The target is a putative 5-carboxymethyl-2-hydroxymuconate delta-isomerase from Taylorella, possibly a single domain of the full protein. Its binding site consists mainly of β-strands and their adjoining loops, and is approached by a nanobody of 122 residues. Every structure and binding effect described here comes from computation rather than experiment.

Target sequence: MSECKTVFPVSKPVTIAIHGKEERFPVGRIFCIGRNYQEHAAEMNYEPVDKSQTDPIFFIKSACHVAHSHSQEILRVPYPLGTSNLHHEVELVLAFGKDLDAGESAGAGSGLTKERILDAIYGYAVGLDMTRRDLQSVAKKNGFPWDGAKDFADSVILGELTEKTALANPWMDNVGIKLTVNDEVRQDGVTSDLIWTIDECIAYLAKFYDFKAGDLVMTGTPSGVGPVVRGDKLHGSVEGLQDLRVEYF

Starting nanobody: EVQLQASGGGFVQPGGSLRLSCAASGSTLFIFSMGWFRQAPGKEREFVSAIRLGKGPASYYADSVKGRFTISRDNSKNTVYLQMNSLRAEDTATYYCAPWPGLKNGNNYAYWGQGTQVTVSS

Structure prediction before any mutation:
């Protein structure tokens, strides 16, 4: 055994349910793509994204900040510290079930094909990229890191995973995505509007990271982001996936 | 709650045409796509066609019906249509409309209704 003694107990791994299975998915790193829908970029007062001139924006959320809900349950989440302007962002989340390595053998990009990328994807979930928008506005204005705005307790809320093999569209590249707050539609989009497609996002991130089984990628949010207050009930859905229900208190 | 009503079935000769209708009443808030399914006696229910109701129009067809069947919608009437041309004996089945969940192996929405019978016989 290669385990070392530790001065306090190692925390239990973060896991999420897999629809229709007893096994759970262990969550690794959580990569998040920003500004991946033109209408969302516009509502946030960004210039239109020109793929020929820019690369995707990305950031990371910690696995210990995951909140997880079964599809049939309402997850109660406390309103986070340090904000008066918490925003929702519904996103399609992919999960790697295999390591995906672009190393030296893929240096010209030849080893990281769409086929290899798809093969490495285990499945998908509905996710919420919860954002302390007041902190983000300050960080954007001053060129500061986004960690305070994006990476906090319960800031990544995940539904059940659906295995890729169960889906009629295993790329999920043309599916509906929707979020309601108190039964009023706030976000209503389609993943065919992604500026960088899933394979493009993964190819870009692979320039900087070797993916491991357990790693997640949140692919961006459509327009209609907005505030959440205590008492709000959120309902997120993506075509083919299990719904995600959250109540803030 | 959504109520779905399929209609337009009937008896037709091979090579003929029928148009099926699926009218929805009630809320479709969390229904992304509507699908047509069919079941012949002694066979499992199979996917026929689906259409996206909201943003990003998309239509899907089983291989056995591609080029012969056309799915469409009329948002003003909350109705989905299946135009079936060049009908063959093997198209004989009860046809059902239901929300399509985007899954290969079925519809997790349990609302199937009575369906509408299509009979293709010479």
């Amino acid at each position: 055994m290669s385990e070392c003694k530790t001065v306090f107990p190692v925390s239990k791994p973060v896991t999420i349910a897999i629809h229709g299975k007893e096994e759970r998915f262990p969550v690794g790193r959580i990569f998040c793509i920003g500004r991946n829908y033109q209408e969302h970029a516009a509502e946030m007062n960004y210039e239109p994204v020109d793929k020929s001139q820019t690369d995707p924006i990305f950031f990371i959320k910690s696995a210990c900040h995951v909140a997880h809900s079964h599809s049939q349950e309402i997850l109660r989440v406390p309103y986070p510290l340090g904000t008066s302007n918490l925003h929702h962002e519904v996103e399609l989340v992919l999960a790697f079930g295999k390591d995906l390595d672009a190393g030296e053998s893929a240096g010209a990009g030849s080893g990281l094909t769409k086929e290899r990328i798809l093969d490495a994807i285990y499945g998908y979930a509905v996710g919420l990229d919860m954002t302390r928008r007041d902190l983000q506005s300050v960080a954007k204005k001053n060129g500061f890191p986004w960690d305070g705005a994006k990476d906090f307790a319960d800031s990544v809320i995940l539904g059940e995973l659906t295995e890729k093999t169960a889906l009629a569209n295993p790329w999920m590249d043309n599916v509906g995505i929707k979020l309601t707050v108190n039964d009023e539609v706030r976000q209503d989009g389609v993943t065919s509007d992604l500026i960088w497609t899933i394979d493009e996002c993964i190819a870009y991130l692979a320039k900087f990271y070797d993916f491991k089984a357990g790693d997640l990628v949140m692919t961006g949010t459509p327009s209609g982001v907005g505030p959440v207050v205590r008492g709000d009930k959120l309902h997120g859905s993506v075509e083919g996936l299990q719904d995600l229900r959250v109540e803030y208190f | 709650e959504v109520q779905l009503q399929a209609s337009g079935g009937g008896f037709v000769q091979p090579g003929g045409s029928l148009r099926l209708s699926c009218a929805a009443s009630g809320s479709t808030l969390f229904i992304f796509s509507m699908g047509w399914f069919r079941q012949a006696p002694g066979k499992e229910r199979e996917f026929v066609s689906a259409i996206r109701l909201g943003k990003g129009p998309a239509s899907y067809y089983a291989d056995s019906v591609k080029g012969r069947f056309t799915i469409s919608r009329d948002n003003s009437k909350n109705t989905v249509y299946l135009q079936m041309n060049s009908l063959r004996a093997e198209d004989t089945a009860t046809y059902y409309c239901a929300p399509w969940p985007g899954l290969k192996n079925g519809n997790n929405y349990a609302y199937w209704g009575q369906g509408t019978q299509v009979t293709v016989s010479s």

Numbering is sequential along each chain and follows no antibody scheme. Positions above 122 belong to the target, and lower ones to the nanobody unless stated otherwise. Initially, CDR1 lies across the target strands bearing Lys178 and Ser237, CDR2 reaches Asn174, Asp188 and Glu239, and CDR3 follows the loop from Thr165 to Ala168. Each step is compared with the parent sequence, the best design up to that point.

## Step 1: Gly102Ser and Lys104Arg

In CDR3, Gly102 forms a main-chain hydrogen bond with Ala168, while Lys104 bonds to the backbones of Thr165 and Ala166 and rests against Leu167. The Gly102Ser/Lys104Arg variant shows greatly reduced predicted binding and is discarded. No reliable pose emerges. Serine may restrict a backbone shape available to glycine, although the bulkier arginine could also be responsible.

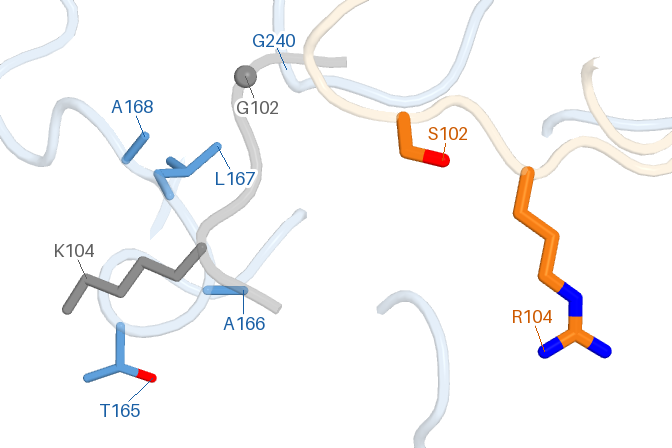
Gly102Ser and Lys104Arg, laid onto the parent pose beside Thr165 to Ala168 and Gly240, with old side chains gray, new ones orange and target residues blue. Here and below, any dashes link polar atoms that lie close in one sampled model; the text goes by what most predictions agree on, which may be fewer bonds.

## Step 2: Leu29Trp and Arg52Asn

Leu29 in CDR1 touches Thr180 and makes a backbone hydrogen bond to Lys178. Arg52 in CDR2 bonds to Asn174, lies against Val175 and forms a salt bridge with Glu239. Leu29Trp with Arg52Asn yields a binder predicted to grip far less firmly, and the parent stands. Its placement is uncertain. Asparagine lacks arginine's charge and reach, so a lost salt bridge is a plausible cause, as is crowding by tryptophan.

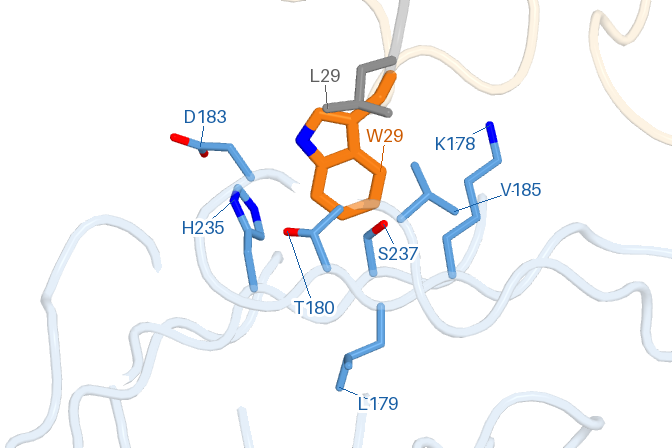
Leu29Trp near target Lys178, Thr180, Asp183 and Val185.

## Step 3: Leu29Lys and Pro101Thr

Leu29Lys replaces the same leucine beside Thr180, and Pro101Thr replaces a CDR3 proline whose main chain bonds to that of Gly240. The binder carrying both is predicted to outperform the parent and becomes the new parent sequence.

Lys29 keeps the bond to Lys178, adds one to the backbone of Asp183 and lies against Val185, while neighbouring Phe30 loses its contact with Lys178. Thr101 preserves the bond to Gly240. Lysine may suit this spot because its hydrocarbon stem can cover valine while its amine reaches a carbonyl, but threonine may also contribute by relaxing the loop.

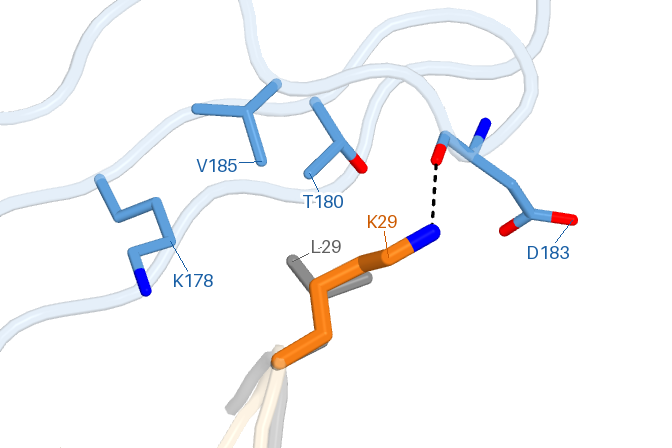
Leu29Lys with target Lys178, Thr180, Asp183 and Val185.

## Step 4: Leu53Ile and Asn107Gly

Neither Leu53 in CDR2 nor Asn107 in CDR3 touches the target persistently. The Leu53Ile/Asn107Gly variant shows improved predicted binding, and both substitutions are carried forward. The new residues also make no lasting contact, so their contacts do not explain the gain. An indirect effect on loop shape is possible.

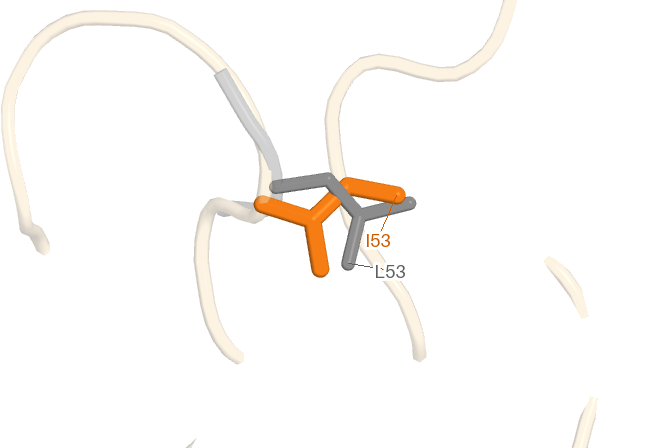
Leu53Ile, with no target residue near enough to be drawn.

## Step 5: Lys29Ser and Phe30Ser

Lys29 contacts Lys178, Asp183 and Val185, and Phe30 rests on Thr180 and His235. Lys29Ser with Phe30Ser yields a binder expected to grip about as firmly as the parent, which is retained.

Ser29 keeps only the backbone bond to Lys178, and Ser30 has no stable contact. These side chains therefore appear largely dispensable, which cautions against crediting the earlier gain to lysine alone.

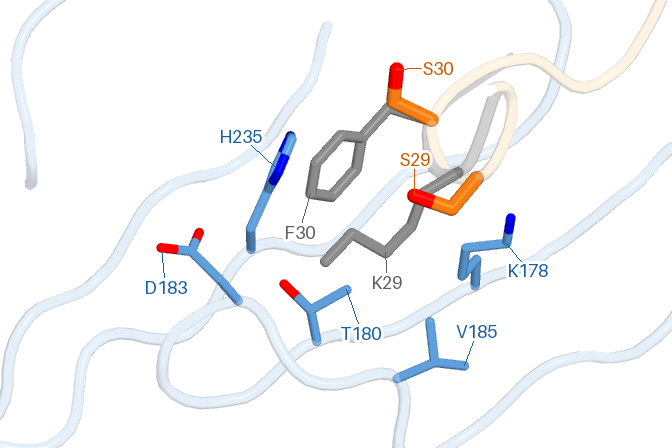
Lys29Ser and Phe30Ser facing target Lys178, Thr180, Asp183, Val185 and His235.

## Step 6: Gly56Glu and Gly102Ala

Gly56 in CDR2 only grazes Val190, whereas Gly102 bonds to the backbone of Ala168. The binder carrying Gly56Glu and Gly102Ala falls far below the parent in predicted binding and is dropped. It finds no dependable pose. Either substitution could disturb its loop by adding a side chain where there was none, and glutamate also brings charge to a partly acidic surface.

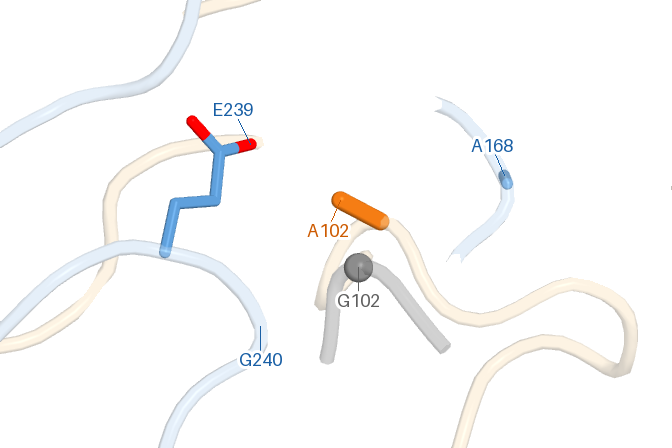
Gly102Ala beside target Ala168, Glu239 and Gly240.

## Step 7: Phe32Leu and Gly102Ala

Phe32 in CDR1 spans two target segments, Gly176 to Lys178 and Ser237 to Glu239, while Gly102 holds Ala168. The Phe32Leu/Gly102Ala variant shows sharply reduced predicted binding and is not kept.

Leu32 touches the same residues as phenylalanine, but Ala102 loses the hydrogen bond and merely brushes Ala166, Ala168 and Gly240. Trp100 also leaves Ala168. Lys29 trades Asp183 for a salt bridge with Glu184, Ile31 gains a backbone bond to Lys178, and Arg52 settles against Glu239. These gains seem not to offset a loosened CDR3, though leucine may also fill its site less well.

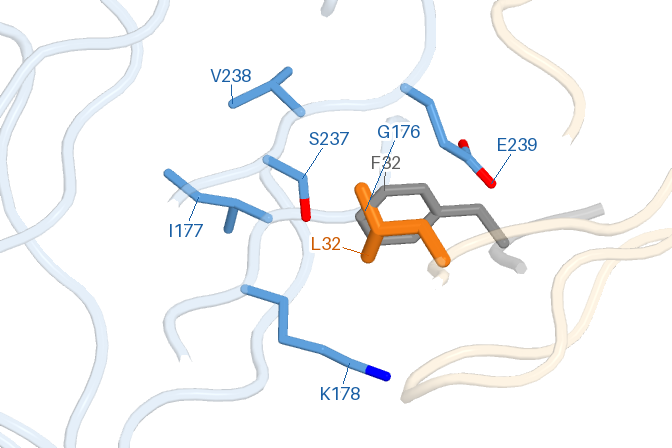
Phe32Leu over target Gly176 to Lys178 and Ser237 to Glu239.

## Step 8: Phe32Tyr and Ala58Thr

Phe32Tyr adds a hydroxyl to the ring spanning the strands, and Ala58Thr enlarges a CDR2 residue that just reaches Asn174. The pair yields a binder predicted to grip much less firmly, leaving the parent in place.

Tyr32 hydrogen-bonds to the Ser237 side chain and to the backbones of Lys178 and Ser237, but loses Val238. Thr58 remains marginal, and Lys55 loses the salt bridge it makes with target Glu39 in the current parent. The new bonds may not repay the cost of burying a hydroxyl and shifting the ring.

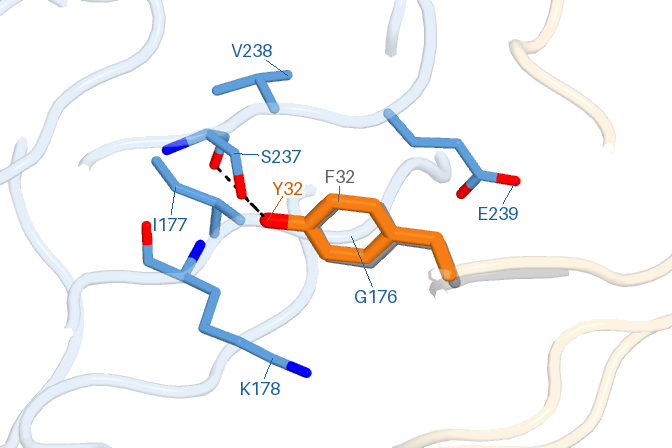
Phe32Tyr among target Gly176 to Lys178 and Ser237 to Glu239.

## Step 9: Phe32Leu and Ser33His

Next to the strand-covering Phe32, Ser33 hydrogen-bonds to Glu239. The binder carrying Phe32Leu and Ser33His is predicted to underperform the parent by a wide margin and is set aside. No trustworthy pose is obtained. Histidine may be too large for serine's place, compounding the loss of the flat ring beside it.

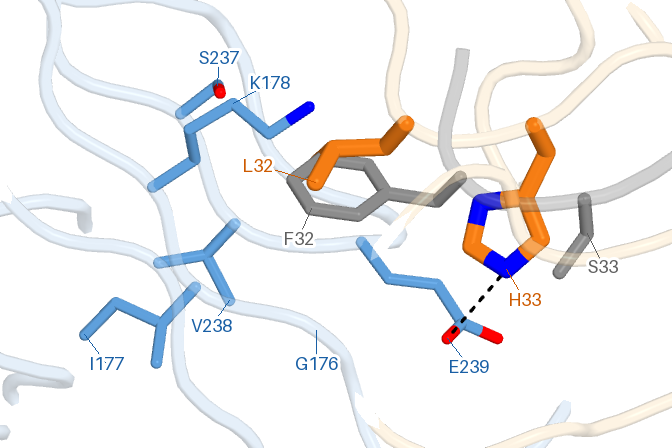
Phe32Leu and Ser33His near target Gly176 to Lys178 and Ser237 to Glu239.

## Step 10: Gly102Asn and Lys104Arg

Gly102 and Lys104 together fasten CDR3 along Thr165 to Ala168. The Gly102Asn/Lys104Arg variant shows much weaker predicted binding and is not adopted.

Asn102 nevertheless keeps the Ala168 bond, adds one to the backbone of Asn169 and touches Glu239. Arg104 retains the bonds to Thr165 and Ala166 and gains one to Leu167, but no longer nestles against Ala166 and Leu167. Arg52 gains packing against Asn174. The contacts explain the decline poorly, although loop strain or the loss of lysine's packing might outweigh the added bonds.

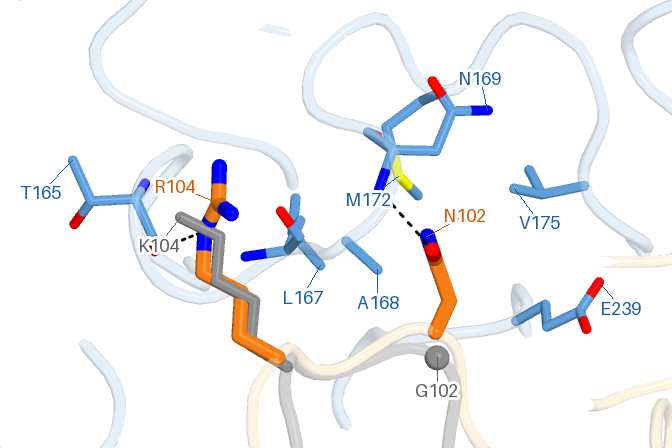
Gly102Asn and Lys104Arg with target Thr165, Leu167, Ala168, Asn169 and Glu239.

## Step 11: Phe32Leu and Trp100Tyr

Phe32 covers the strands, and Trp100 in CDR3 leans on Ala168. Phe32Leu with Trp100Tyr yields a binder expected to hold the target far less firmly, so the parent is unchanged. Its position cannot be assigned reliably. Shrinking both side chains may remove too much nonpolar surface from separate parts of the interface.

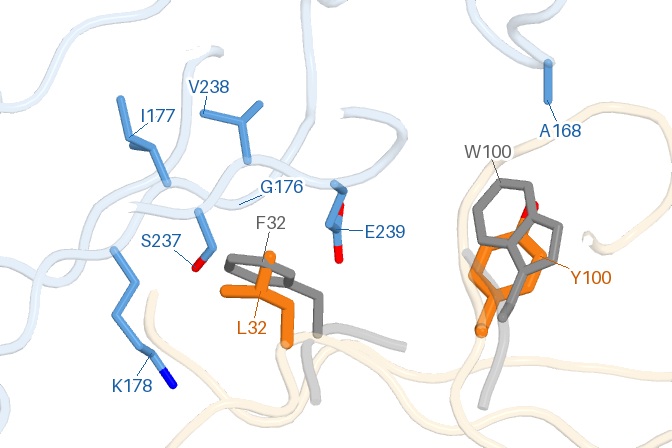
Phe32Leu and Trp100Tyr with target Ala168, Gly176 to Lys178 and Ser237 to Glu239.

## Step 12: Phe32His and Lys55His

Phe32 provides nonpolar cover for the strands, while Lys55 in CDR2 pairs with target Glu39. The binder carrying Phe32His and Lys55His ranks far below the parent in predicted binding and is discarded.

His32 hydrogen-bonds to Ser237 but no longer packs against it or Val238. His55 gives up the salt bridge, instead touching Asp188 and bonding to its backbone. As with tyrosine, a more polar ring appears to be a poor exchange, although the lost charge pair may also matter.

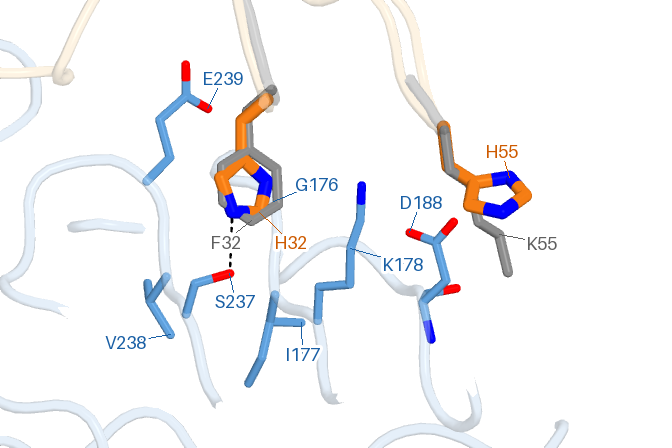
Phe32His and Lys55His near target Gly176 to Lys178, Asp188 and Ser237 to Glu239.

## Step 13: Arg52Asn and Gly102Asp

Arg52 engages Asn174, Val175 and Glu239, and Gly102 pairs with the backbone of Ala168. The Arg52Asn/Gly102Asp variant shows greatly reduced predicted binding and is not carried forward. No convincing pose results. Removing a positive charge and adding a negative one near Glu239 is probably unfavorable, in addition to any strain from replacing glycine.

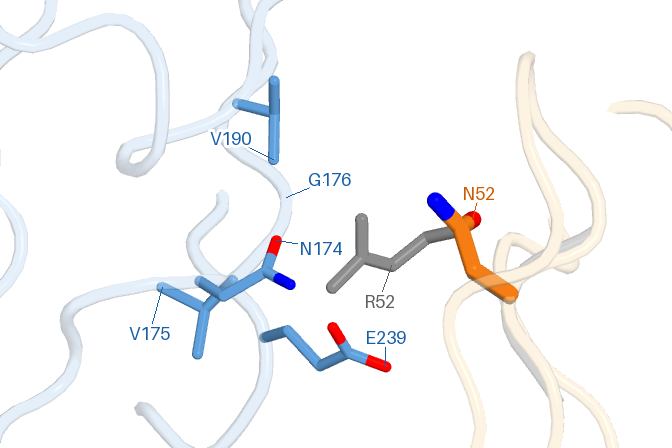
Arg52Asn, laid onto the parent pose near target Asn174, Val175, Gly176, Val190 and Glu239.

## Step 14: Phe32Trp and Ser33Asp

Phe32 lies across the strands, with Ser33 bonded to Glu239 alongside. Phe32Trp with Ser33Asp yields a binder predicted to grip far less firmly, and the parent is retained.

Despite its size, Trp32 touches only Gly176, Ser237 and Glu239, and Asp33 places a negative charge near that glutamate. Arg52 loses Val175, Lys55 loses target Glu39, and framework Tyr60 loses its bond to the backbone of Asn174. Repulsion and an oversized ring may together displace this side of the nanobody.

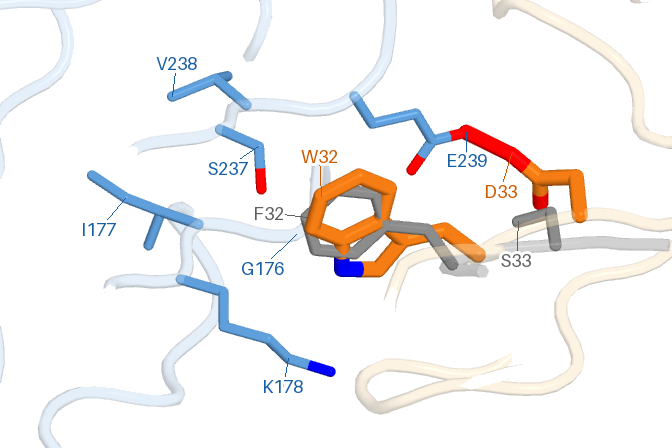
Phe32Trp and Ser33Asp against target Gly176 to Lys178 and Ser237 to Glu239.

## The resulting design

The best design comes from step 4 and carries Leu29Lys, Leu53Ile, Pro101Thr and Asn107Gly. Its predicted binding is far better than that of the starting nanobody, and its interface is modelled with confidence.

Final nanobody: EVQLQASGGGFVQPGGSLRLSCAASGSTKFIFSMGWFRQAPGKEREFVSAIRIGKGPASYYADSVKGRFTISRDNSKNTVYLQMNSLRAEDTATYYCAPWTGLKNGGNYAYWGQGTQVTVSS

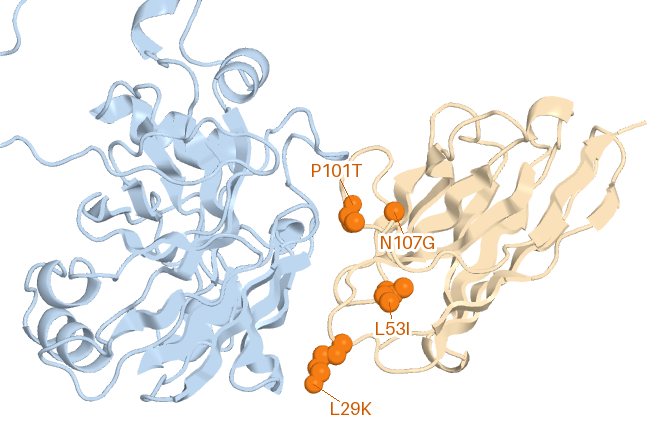
The whole final complex, with the target pale blue, the nanobody pale orange and side chains that differ from the start as orange spheres.

Because substitutions always come in pairs, preferences at single positions remain inferences. The predictions favor phenylalanine at position 32, covering the target from Gly176 to Lys178 and Ser237 to Glu239; every variant with a smaller, larger or more polar residue there fares much worse. Around Glu239 they favor a small hydrogen-bond donor at 33 and a long, positive arginine at 52, with Lys55 reaching target Glu39.

Along the target loop from Thr165 to Ala168, they favor a large aromatic Trp100, a glycine at 102 and the flexible Lys104, with the backbone at 101 bonded to Gly240. Positions 29 and 30 tolerate small polar residues, with the backbone bond to Lys178 intact. The changes to avoid, on these predictions, are a side chain at 102, negative charge near Glu239, and the exchange of close nonpolar packing for extra hydrogen bonds.